The binder covered a largely helical surface of a heme-binding protein from Alphaproteobacteria. Neighbouring helices, a stretch of strand and short loops presented a mixture of charged side chains, small hydrophobic patches and exposed backbone. All structures and binding outcomes described here came from computational prediction, and none was measured.

Target sequence: MSTPLIIETHSLSLEAAKAIADRAIAKAQEMNVNIHVHVTDYTGEILVYQRMPGAPLPARDIAEKKAYTAANYKVATDIWAAKLAKKPNVAQGLSHHPKIILIGGGVPIIIEDKLVGAIGIAGAQEEQDIQIANHALAALK

Starting binder, 70 residues: DVDALVIQAAKYLKTGDKDLVAEAKRILKEAYANETKEDNRAVIKVYIARVKQYQAVDFKDTEYDKMADQ

Modelled complex:
Amino acid sequence: MSTPLIIETHSLSLEAAKAIADRAIAKAQEMNVNIHVHVTDYTGEILVYQRMPGAPLPARDIAEKKAYTAANYKVATDIWAAKLAKKPNVAQGLSHHPKIILIGGGVPIIIEDKLVGAIGIAGAQEEQDIQIANHALAALK
Amino acid sequence: DVDALVIQAAKYLKTGDKDLVAEAKRILKEAYANETKEDNRAVIKVYIARVKQYQAVDFKDTEYDKMADQ
């Protein structure tokens, strides 16, 4: 068969997603901030969502968009925002998309060069969201 | 201190300067080689992968950038 009829995809397990989310919450507690955490499969679809009481509710959708963006573009949202800084029309156009956000705190989860999911963190300062997201991924290693 | 290290590396990465991004990679790899606590090693490894991703993204030629321009 010269053209495959199906493709293989790889998704984060629920157990790994729980471990990542728990580590994000622990890091947020250590930093004395309140967050929303979304851990998703490779499509950006939710596997685990956790909310700390006290996190601003609008950050829920922001954390979701961060994970969705990172999963679907295979790039951390702050890295992509930095690369798009020299193309402001592109950045503005993308920001109008209902599920894309170019604010740091979204990180793709890549195991053995395979995209398996993403994490999105919101509720603290951008730099803190980024730090929490990256620390949470150490649960896998 | 791993937190101080990753904050410094993040500051270098934010500059977008190729030399400072390379320096961030160097200090993370050196720290990884010297770190003995597994939890800290795992964190440093995540940040090394992050710098590699930054270096690998070519905005001019990426499929996603071309799609976004259309």

The binder made most of its contacts through helix 3. Its A42, K45, V46 and Y47 lay against the target segment from N134 to K141, while Q53, Y54 and V57 met the segment from K74 to K83. Salt bridges joined binder D39 to target R23 and binder R50 to target D78. Helix 1 added two more, from D3 to target K27 and from K14 to target E127. Each mutant was built from the best design so far and compared with it.

The first mutant changed Y to E at position 47, Q to S at 53 and D to S at 69, and was predicted to diminish binding. Y47 had rested against target N134, and Q53 had hydrogen-bonded to the backbone of target K74 and A76, whereas D69 had no lasting contact. The mutant could not be placed reliably on the target. Serine may have been too short to reach that backbone, and glutamate lacked tyrosine's broad ring.

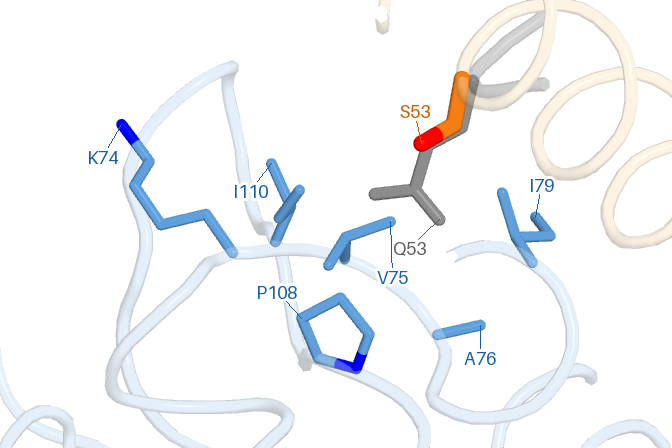
Q to S at position 53 near target K74, V75 and A76, with the old side chain gray, the new one orange and target residues blue. Throughout, dashed lines are the polar contacts of just the one model drawn; some don't hold up in repeat predictions, and the text doesn't count them.

Changing A to F at position 42, V to R at 43 and V to L at 46 was predicted to diminish binding greatly. A42 had sat against target A138 and K141, V46 against N134, L137 and A138, and V43 at the fringe. No dependable binding mode emerged. All three replacements were larger and may have held the two helices apart.

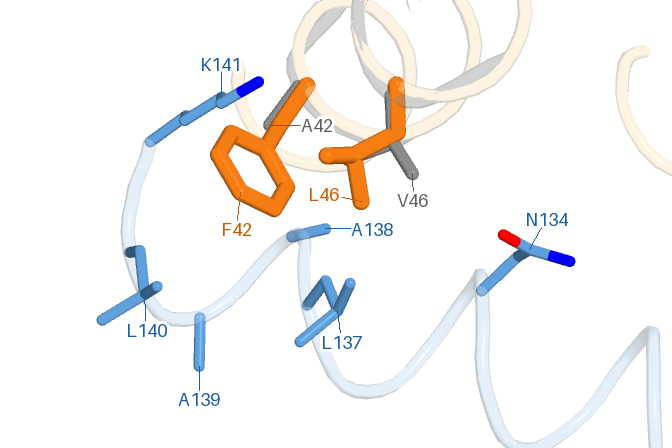
V to L at 46 and A to F at 42, overlaid on the earlier pose beside target N134, L137, A138 and K141.

A mutant with D to K at position 3, K to Q at 14 and Q to N at 53 was far inferior by the score, and its position on the target was uncertain. Lysine put a positive charge where D3 had paired with target K27, and glutamine removed the charge that had paired with target E127. Asparagine kept the amide of Q53 but was one carbon shorter, perhaps too short for the target backbone.

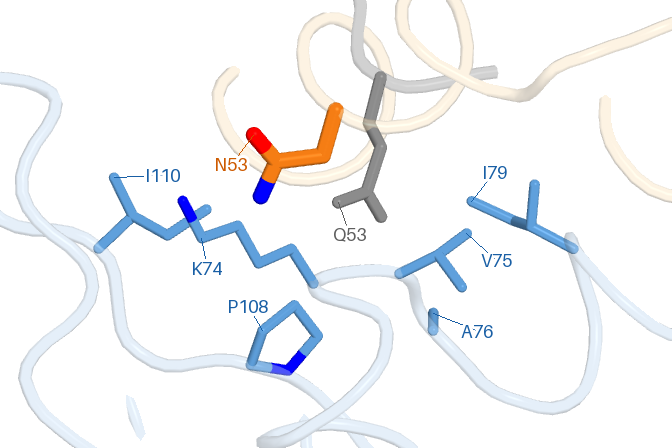
Q to N at 53, superimposed on the earlier pose near target K74, V75 and A76.

Changing A to D at position 10 and K to A at 66 was predicted to boost binding greatly. Neither original residue had a persistent target contact. Afterward, D10 on helix 1 only grazed target I130, and A66 on helix 3 still had no partner. Elsewhere, binder I7 settled against target Q131, and K45 gained a hydrogen bond to the backbone of target K141. The benefit may have been indirect, since the changed residues' own contacts did not explain it. This mutant became the best design so far.

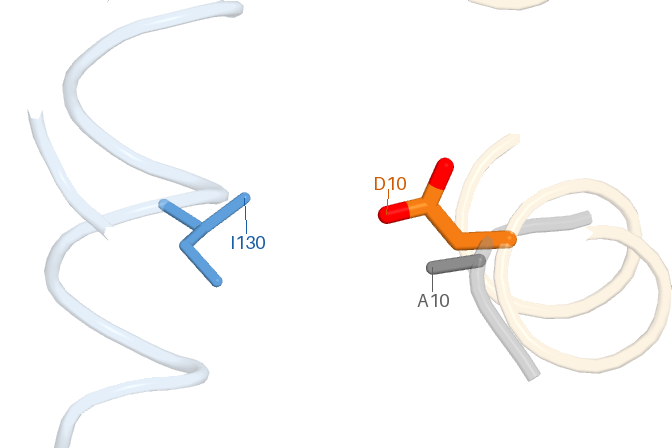
A to D at 10 beside target I130.

The pairing of K to Q at position 45 with V to F at 46 was far inferior by the score. Q45 lost the hydrogen bond to target K141, although F46 kept valine's partners, target N134, L137 and A138. Binder K14 gained a salt bridge to target D78 and Y47 a hydrogen bond to N134, but D39 parted from target R23 and A42 from A138. The bulky ring may have pushed this end of helix 3 away.

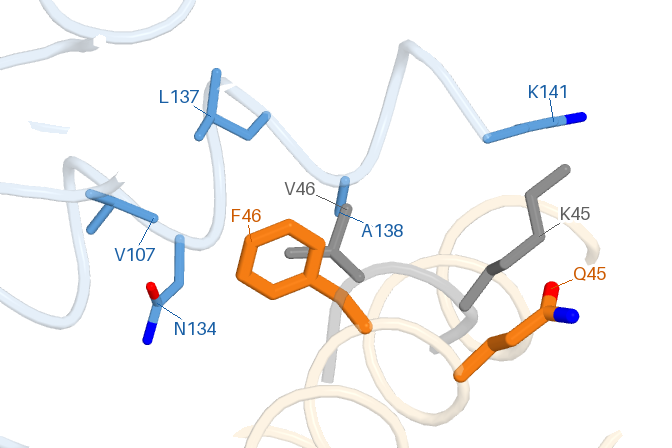
V to F at 46 and K to Q at 45 with target N134, L137, A138 and K141.

Predicted binding fell sharply with I to V at position 7, D to S at 39 and Y to W at 54. The shorter V7 only brushed target Q131, and the uncharged S39 lost salt bridges to target R23 and K141. W54, despite its larger ring, kept target I79 but lost K83. The hydrogen bond from binder K45 and the contact between V46 and target L137 also disappeared, suggesting a general loosening.

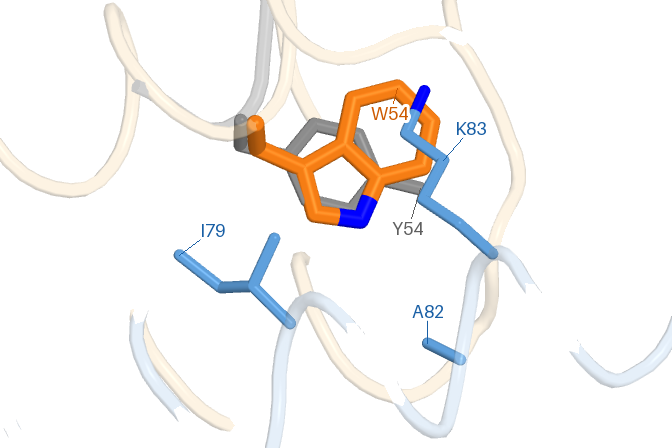
Y to W at 54 near target I79, A82 and K83.

The next mutant carried A to T at position 42, V to T at 43 and Y to L at 47. It was much inferior by the score and yielded no trustworthy complex. Threonine added bulk and a hydroxyl where A42 had fitted against target A138, and made the marginal contact at 43 more polar. Leucine removed the ring that had lain on target N134. Any of these could have disturbed the fit.

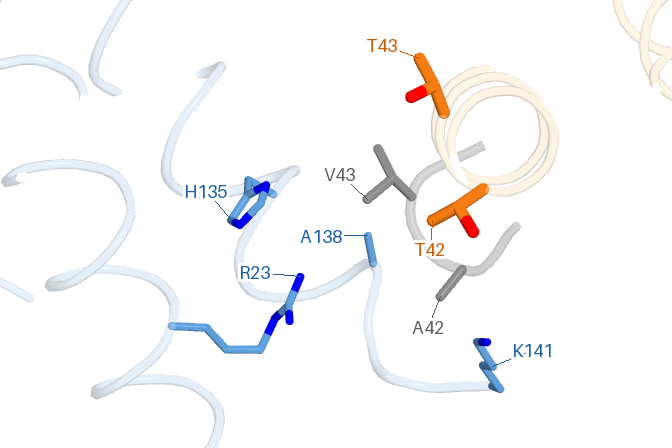
A to T at 42 and V to T at 43 near target R23, H135, A138 and K141.

Together, Y to A at position 47, R to Y at 50 and V to W at 57 were predicted to diminish binding severely. The model found no convincing placement. Alanine offered little surface to target N134, tyrosine could not replace the salt bridge from R50 to target D78, and tryptophan may have been too large for valine's place against target K83.

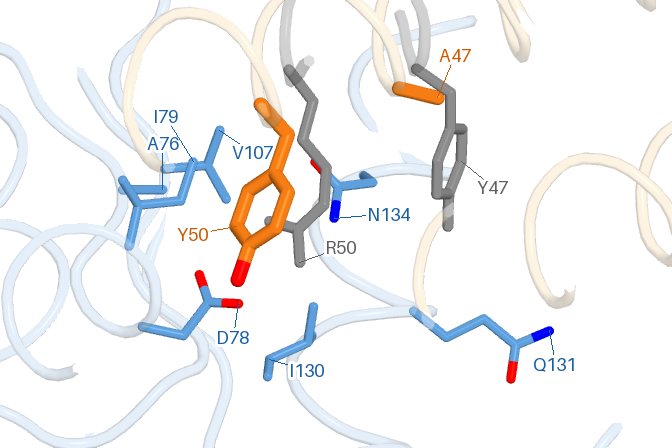
R to Y at 50 and Y to A at 47, laid onto the earlier pose near target D78, I79 and N134.

With D to E at position 3, D to H at 39 and K to R at 45, the design was far inferior by the score. E3 lost the salt bridge to target K27, H39 lost those to R23 and K141, and R45 merely skimmed L140 and K141. Helix 1 appeared to shift, with binder L13 reaching target I79 and K14 reaching D78 and A82, while I7 left Q131. Retaining the charges at 3 and 45 had not preserved their contacts.

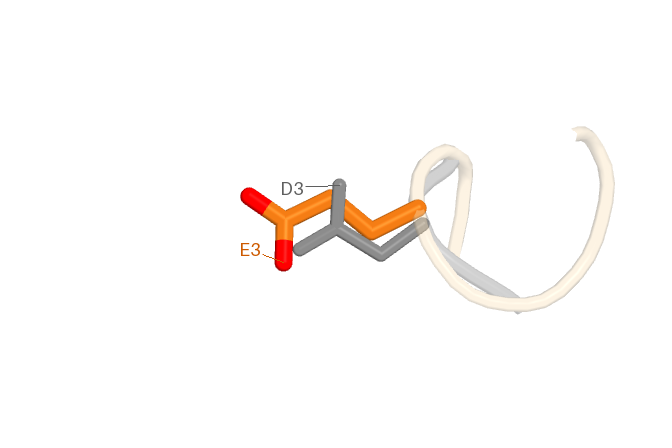
D to E at 3, with the old binder laid onto the new pose and no target residue near enough to draw.

A large drop in predicted binding followed D to S at position 39, Q to G at 53 and D to G at 61. The complex could not be modelled with confidence. Serine removed the charge facing target R23 and K141, and glycine removed the side chain that had bonded to the target backbone and touched V75 and I79. D61 had no regular partner, but two flexible glycines may also have destabilized helix 3.

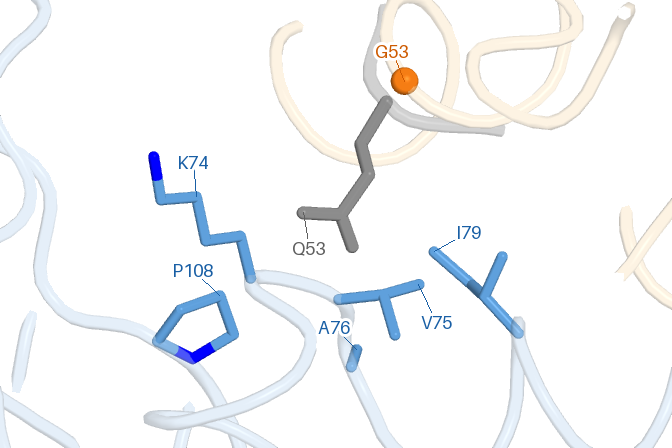
Q to G at 53 near target K74, V75, A76 and I79.

Changing K to D at position 45, A to E at 56 and D to N at 69 was predicted to boost binding. D45 traded the backbone hydrogen bond for a salt bridge with target K141, a plausible benefit of placing an acid beside a lysine. Positions 56 and 69 had no sustained contact before or after. Binder D3 also gained a hydrogen bond to target Q131 and V46 reached K141, while I7 left Q131. All three changes were carried forward.

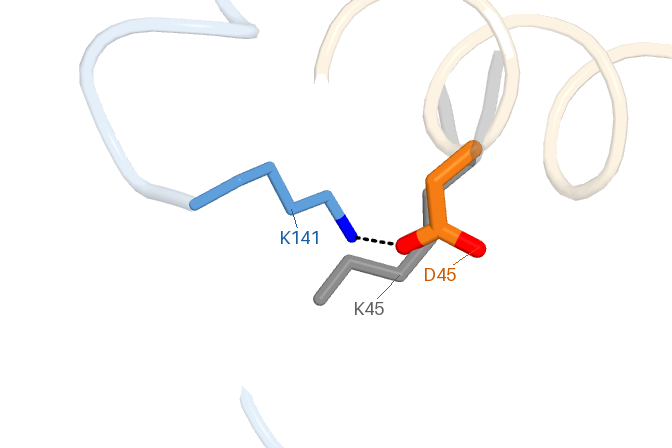
K to D at 45 beside target K141.

The combination of D to H at position 3 and R to Y at 50 was far inferior by the score, with no reliable binding mode. D3 had engaged target K27 and Q131, and R50 had paired with target D78. Histidine would have relieved any repulsion from the nearby target E30, but giving up both salt bridges probably cost more.

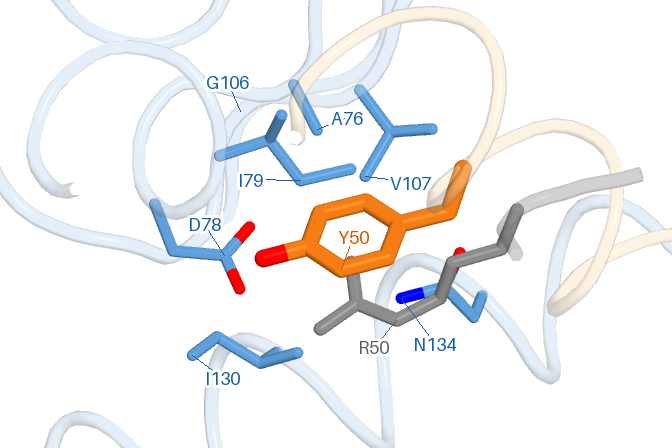
R to Y at 50, overlaid on the earlier pose near target A76, D78, I79 and N134.

A mutant with D back to K at position 45, D to N at 58 and Y to M at 64 was superior by the score. D58 had scarcely reached target K83, whereas N58 lay against it and hydrogen-bonded to the backbone of target I79 and K83. An amide can donate hydrogen bonds to backbone carbonyls, which a carboxylate cannot, and this may explain the gain. K45 exchanged the salt bridge for its former hydrogen bond, V46 left target K141, and M64 lost a faint contact with target Y73. This became the best design so far.

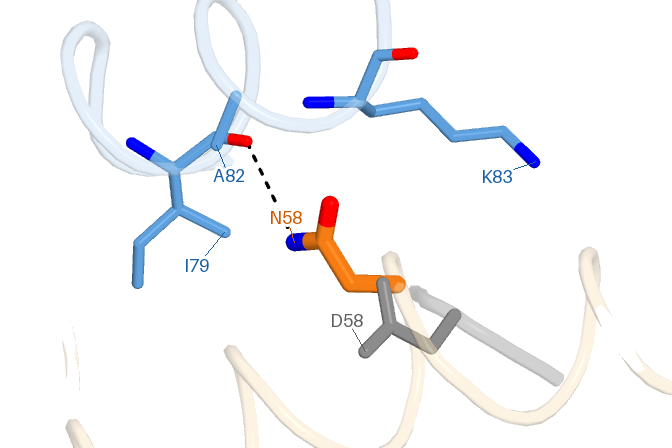
D to N at 58 with target I79, A82 and K83.

Changing Y to L at position 47, R to W at 50 and D to H at 65 was predicted to diminish binding greatly. L47 still met target N134, and W50 spread over target A76, I79 and N134, but the salt bridge to D78 was gone. H65 lost a glancing contact with target K83. Binder K45 and N58 each lost a hydrogen bond, and new contacts with target Q131 and H135 apparently did not compensate.

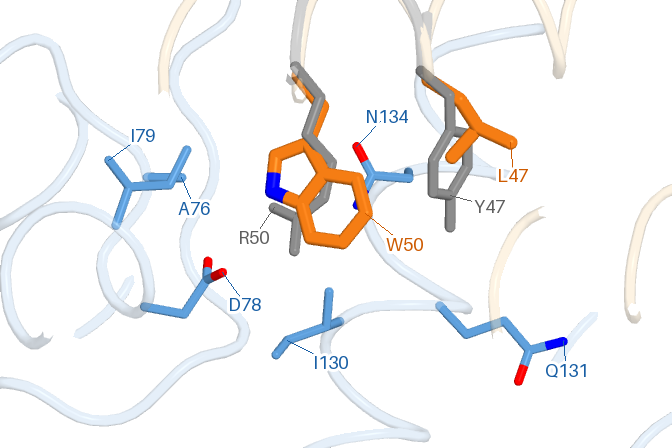
R to W at 50 and Y to L at 47 near target A76, D78, I79 and N134.

Y to R at position 47 with D to L at 61 gave a design much inferior by the score. R47 stayed against target N134, and L61 gained a contact with target K83. Elsewhere, binder D3 lost its salt bridge to target K27 and K45 its hydrogen bond. The local contacts did not account for so large a decline, which may have reflected a shift of the whole binder.

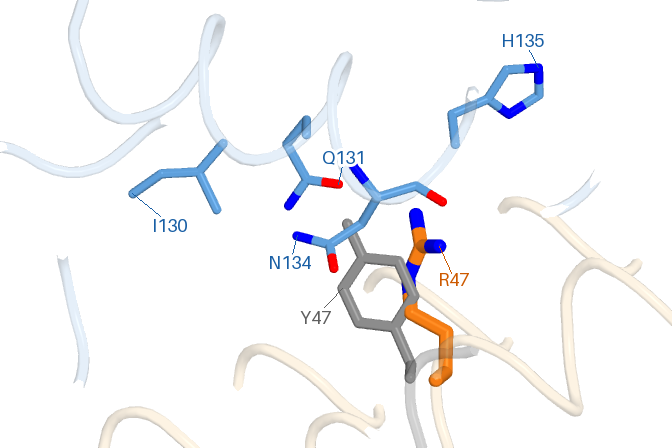
Y to R at 47 near target I130, Q131, N134 and H135.

Predicted binding was greatly diminished by V to L at position 6, R to K at 50 and Q to M at 53. The mutant had no well-defined position on the target. V6 had only grazed target Q131. Lysine kept the charge facing target D78 but lacked arginine's reach and forked hydrogen-bonding group. Methionine resembled glutamine in size but could not reproduce its bonds to the target backbone.

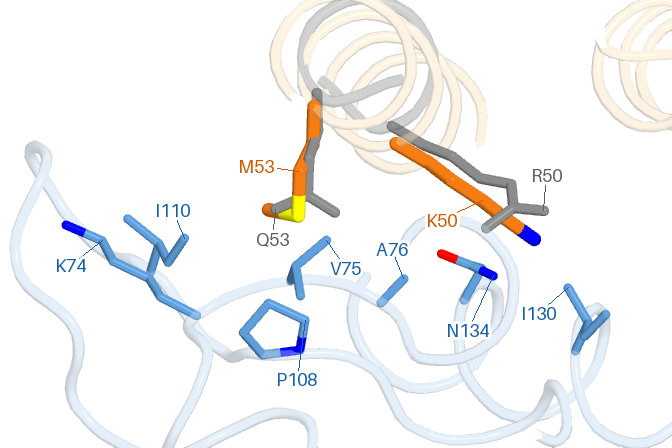
Q to M at 53 and R to K at 50, superimposed on the earlier pose near target K74, V75, A76 and N134.

Changing V to I at position 46 and N to V at 58 left predicted binding essentially unchanged. I46, branched like valine, kept target N134, L137 and A138. V58 replaced backbone hydrogen bonds with nonpolar contact against target A82 and K83. Binder D65 gained a salt bridge to target K87, while K45 lost its hydrogen bond. Gains and losses may have balanced, and the changes were not kept.

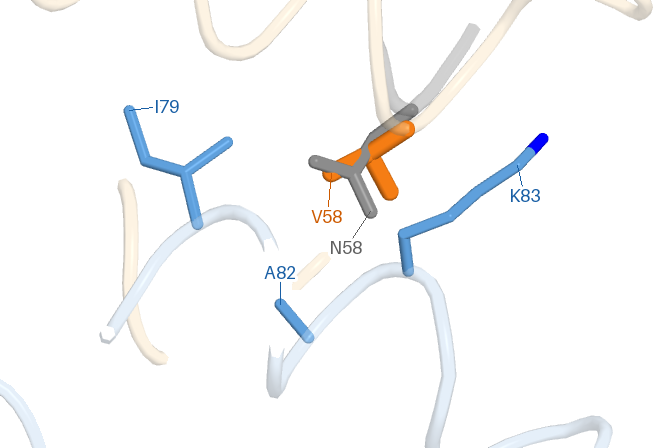
N to V at 58 beside target I79, A82 and K83.

A mutant with V to Y at position 46, R to Q at 50 and Y to R at 54 was far inferior by the score and could not be placed with any certainty. Tyrosine probably crowded the target patch of N134, L137 and A138. Glutamine offered no charge to target D78, and arginine put a charge where a ring had covered the hydrophobic target I79.

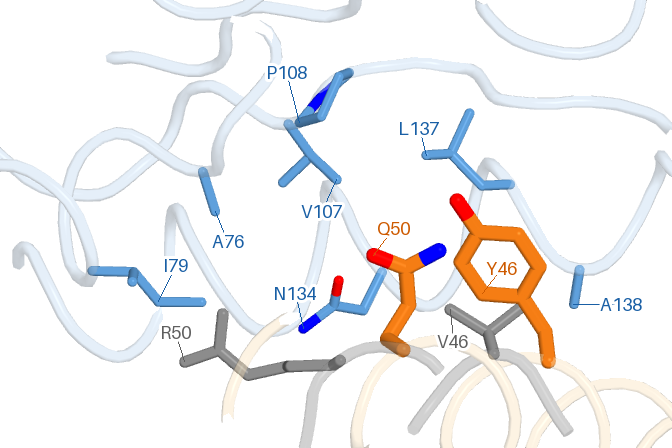
V to Y at 46 and R to Q at 50, laid onto the earlier pose near target I79, N134, L137 and A138.

Changing V to L at position 6 and D to T at 39 was predicted to diminish binding. L6 reached target H135, as did binder V43, but T39 lost the salt bridge to target R23 and K45 lost its hydrogen bond. The added packing seemingly did not make up for the missing polar contacts.

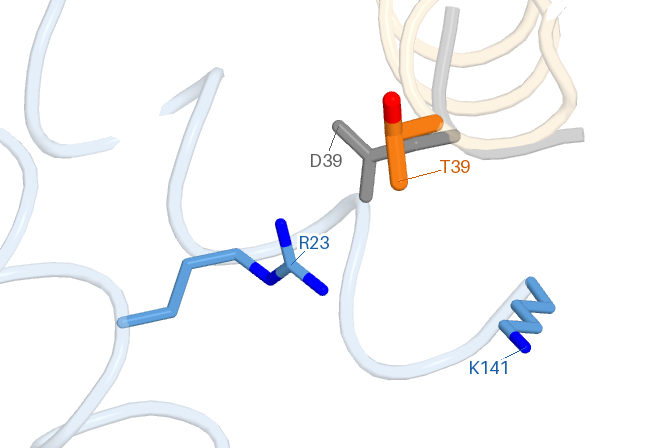
D to T at 39 near target R23 and K141.

The best design overall was therefore the mutant that introduced N58. It was far superior to the start by the score, and its interface was predicted with confidence. It carried A to D at position 10, A to E at 56, D to N at 58, Y to M at 64, K to A at 66 and D to N at 69.

Final binder: DVDALVIQADKYLKTGDKDLVAEAKRILKEAYANETKEDNRAVIKVYIARVKQYQEVNFKDTEMDAMANQ

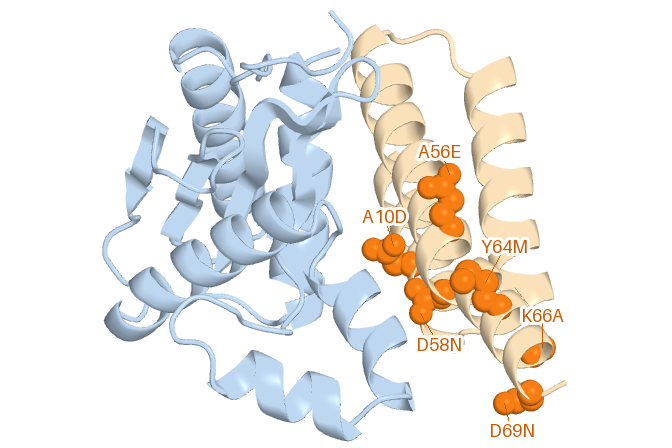
The final complex, with the target pale blue, the binder pale orange and side chains that differ from the start as orange spheres.

Because every mutant combined changes, the preferences at single positions remained inferences. The predictions favored an interface carried by binder helix 3, with arginine at 50 facing target D78, aspartate at 39 facing R23, and glutamine at 53 bonding to the backbone of K74 and A76. They favored alanine at 42 and valine or isoleucine at 46 against the target helix around A138, tyrosines at 47 and 54 on target N134 and I79, and valine at 57. On helix 1, D3 and K14 supplied charges opposite to target K27 and E127.

There was more latitude at binder position 45, where lysine and aspartate each engaged target K141, and at 58, where asparagine and valine each fitted against K83. The changes at 10 and 66 accompanied the one large predicted gain despite making little direct contact. The designs that fared poorly in the predictions argued against crowding positions 42 and 46, replacing the tyrosines, altering Q53, or trading the salt bridges at 39 and 50 for extra hydrophobic contact.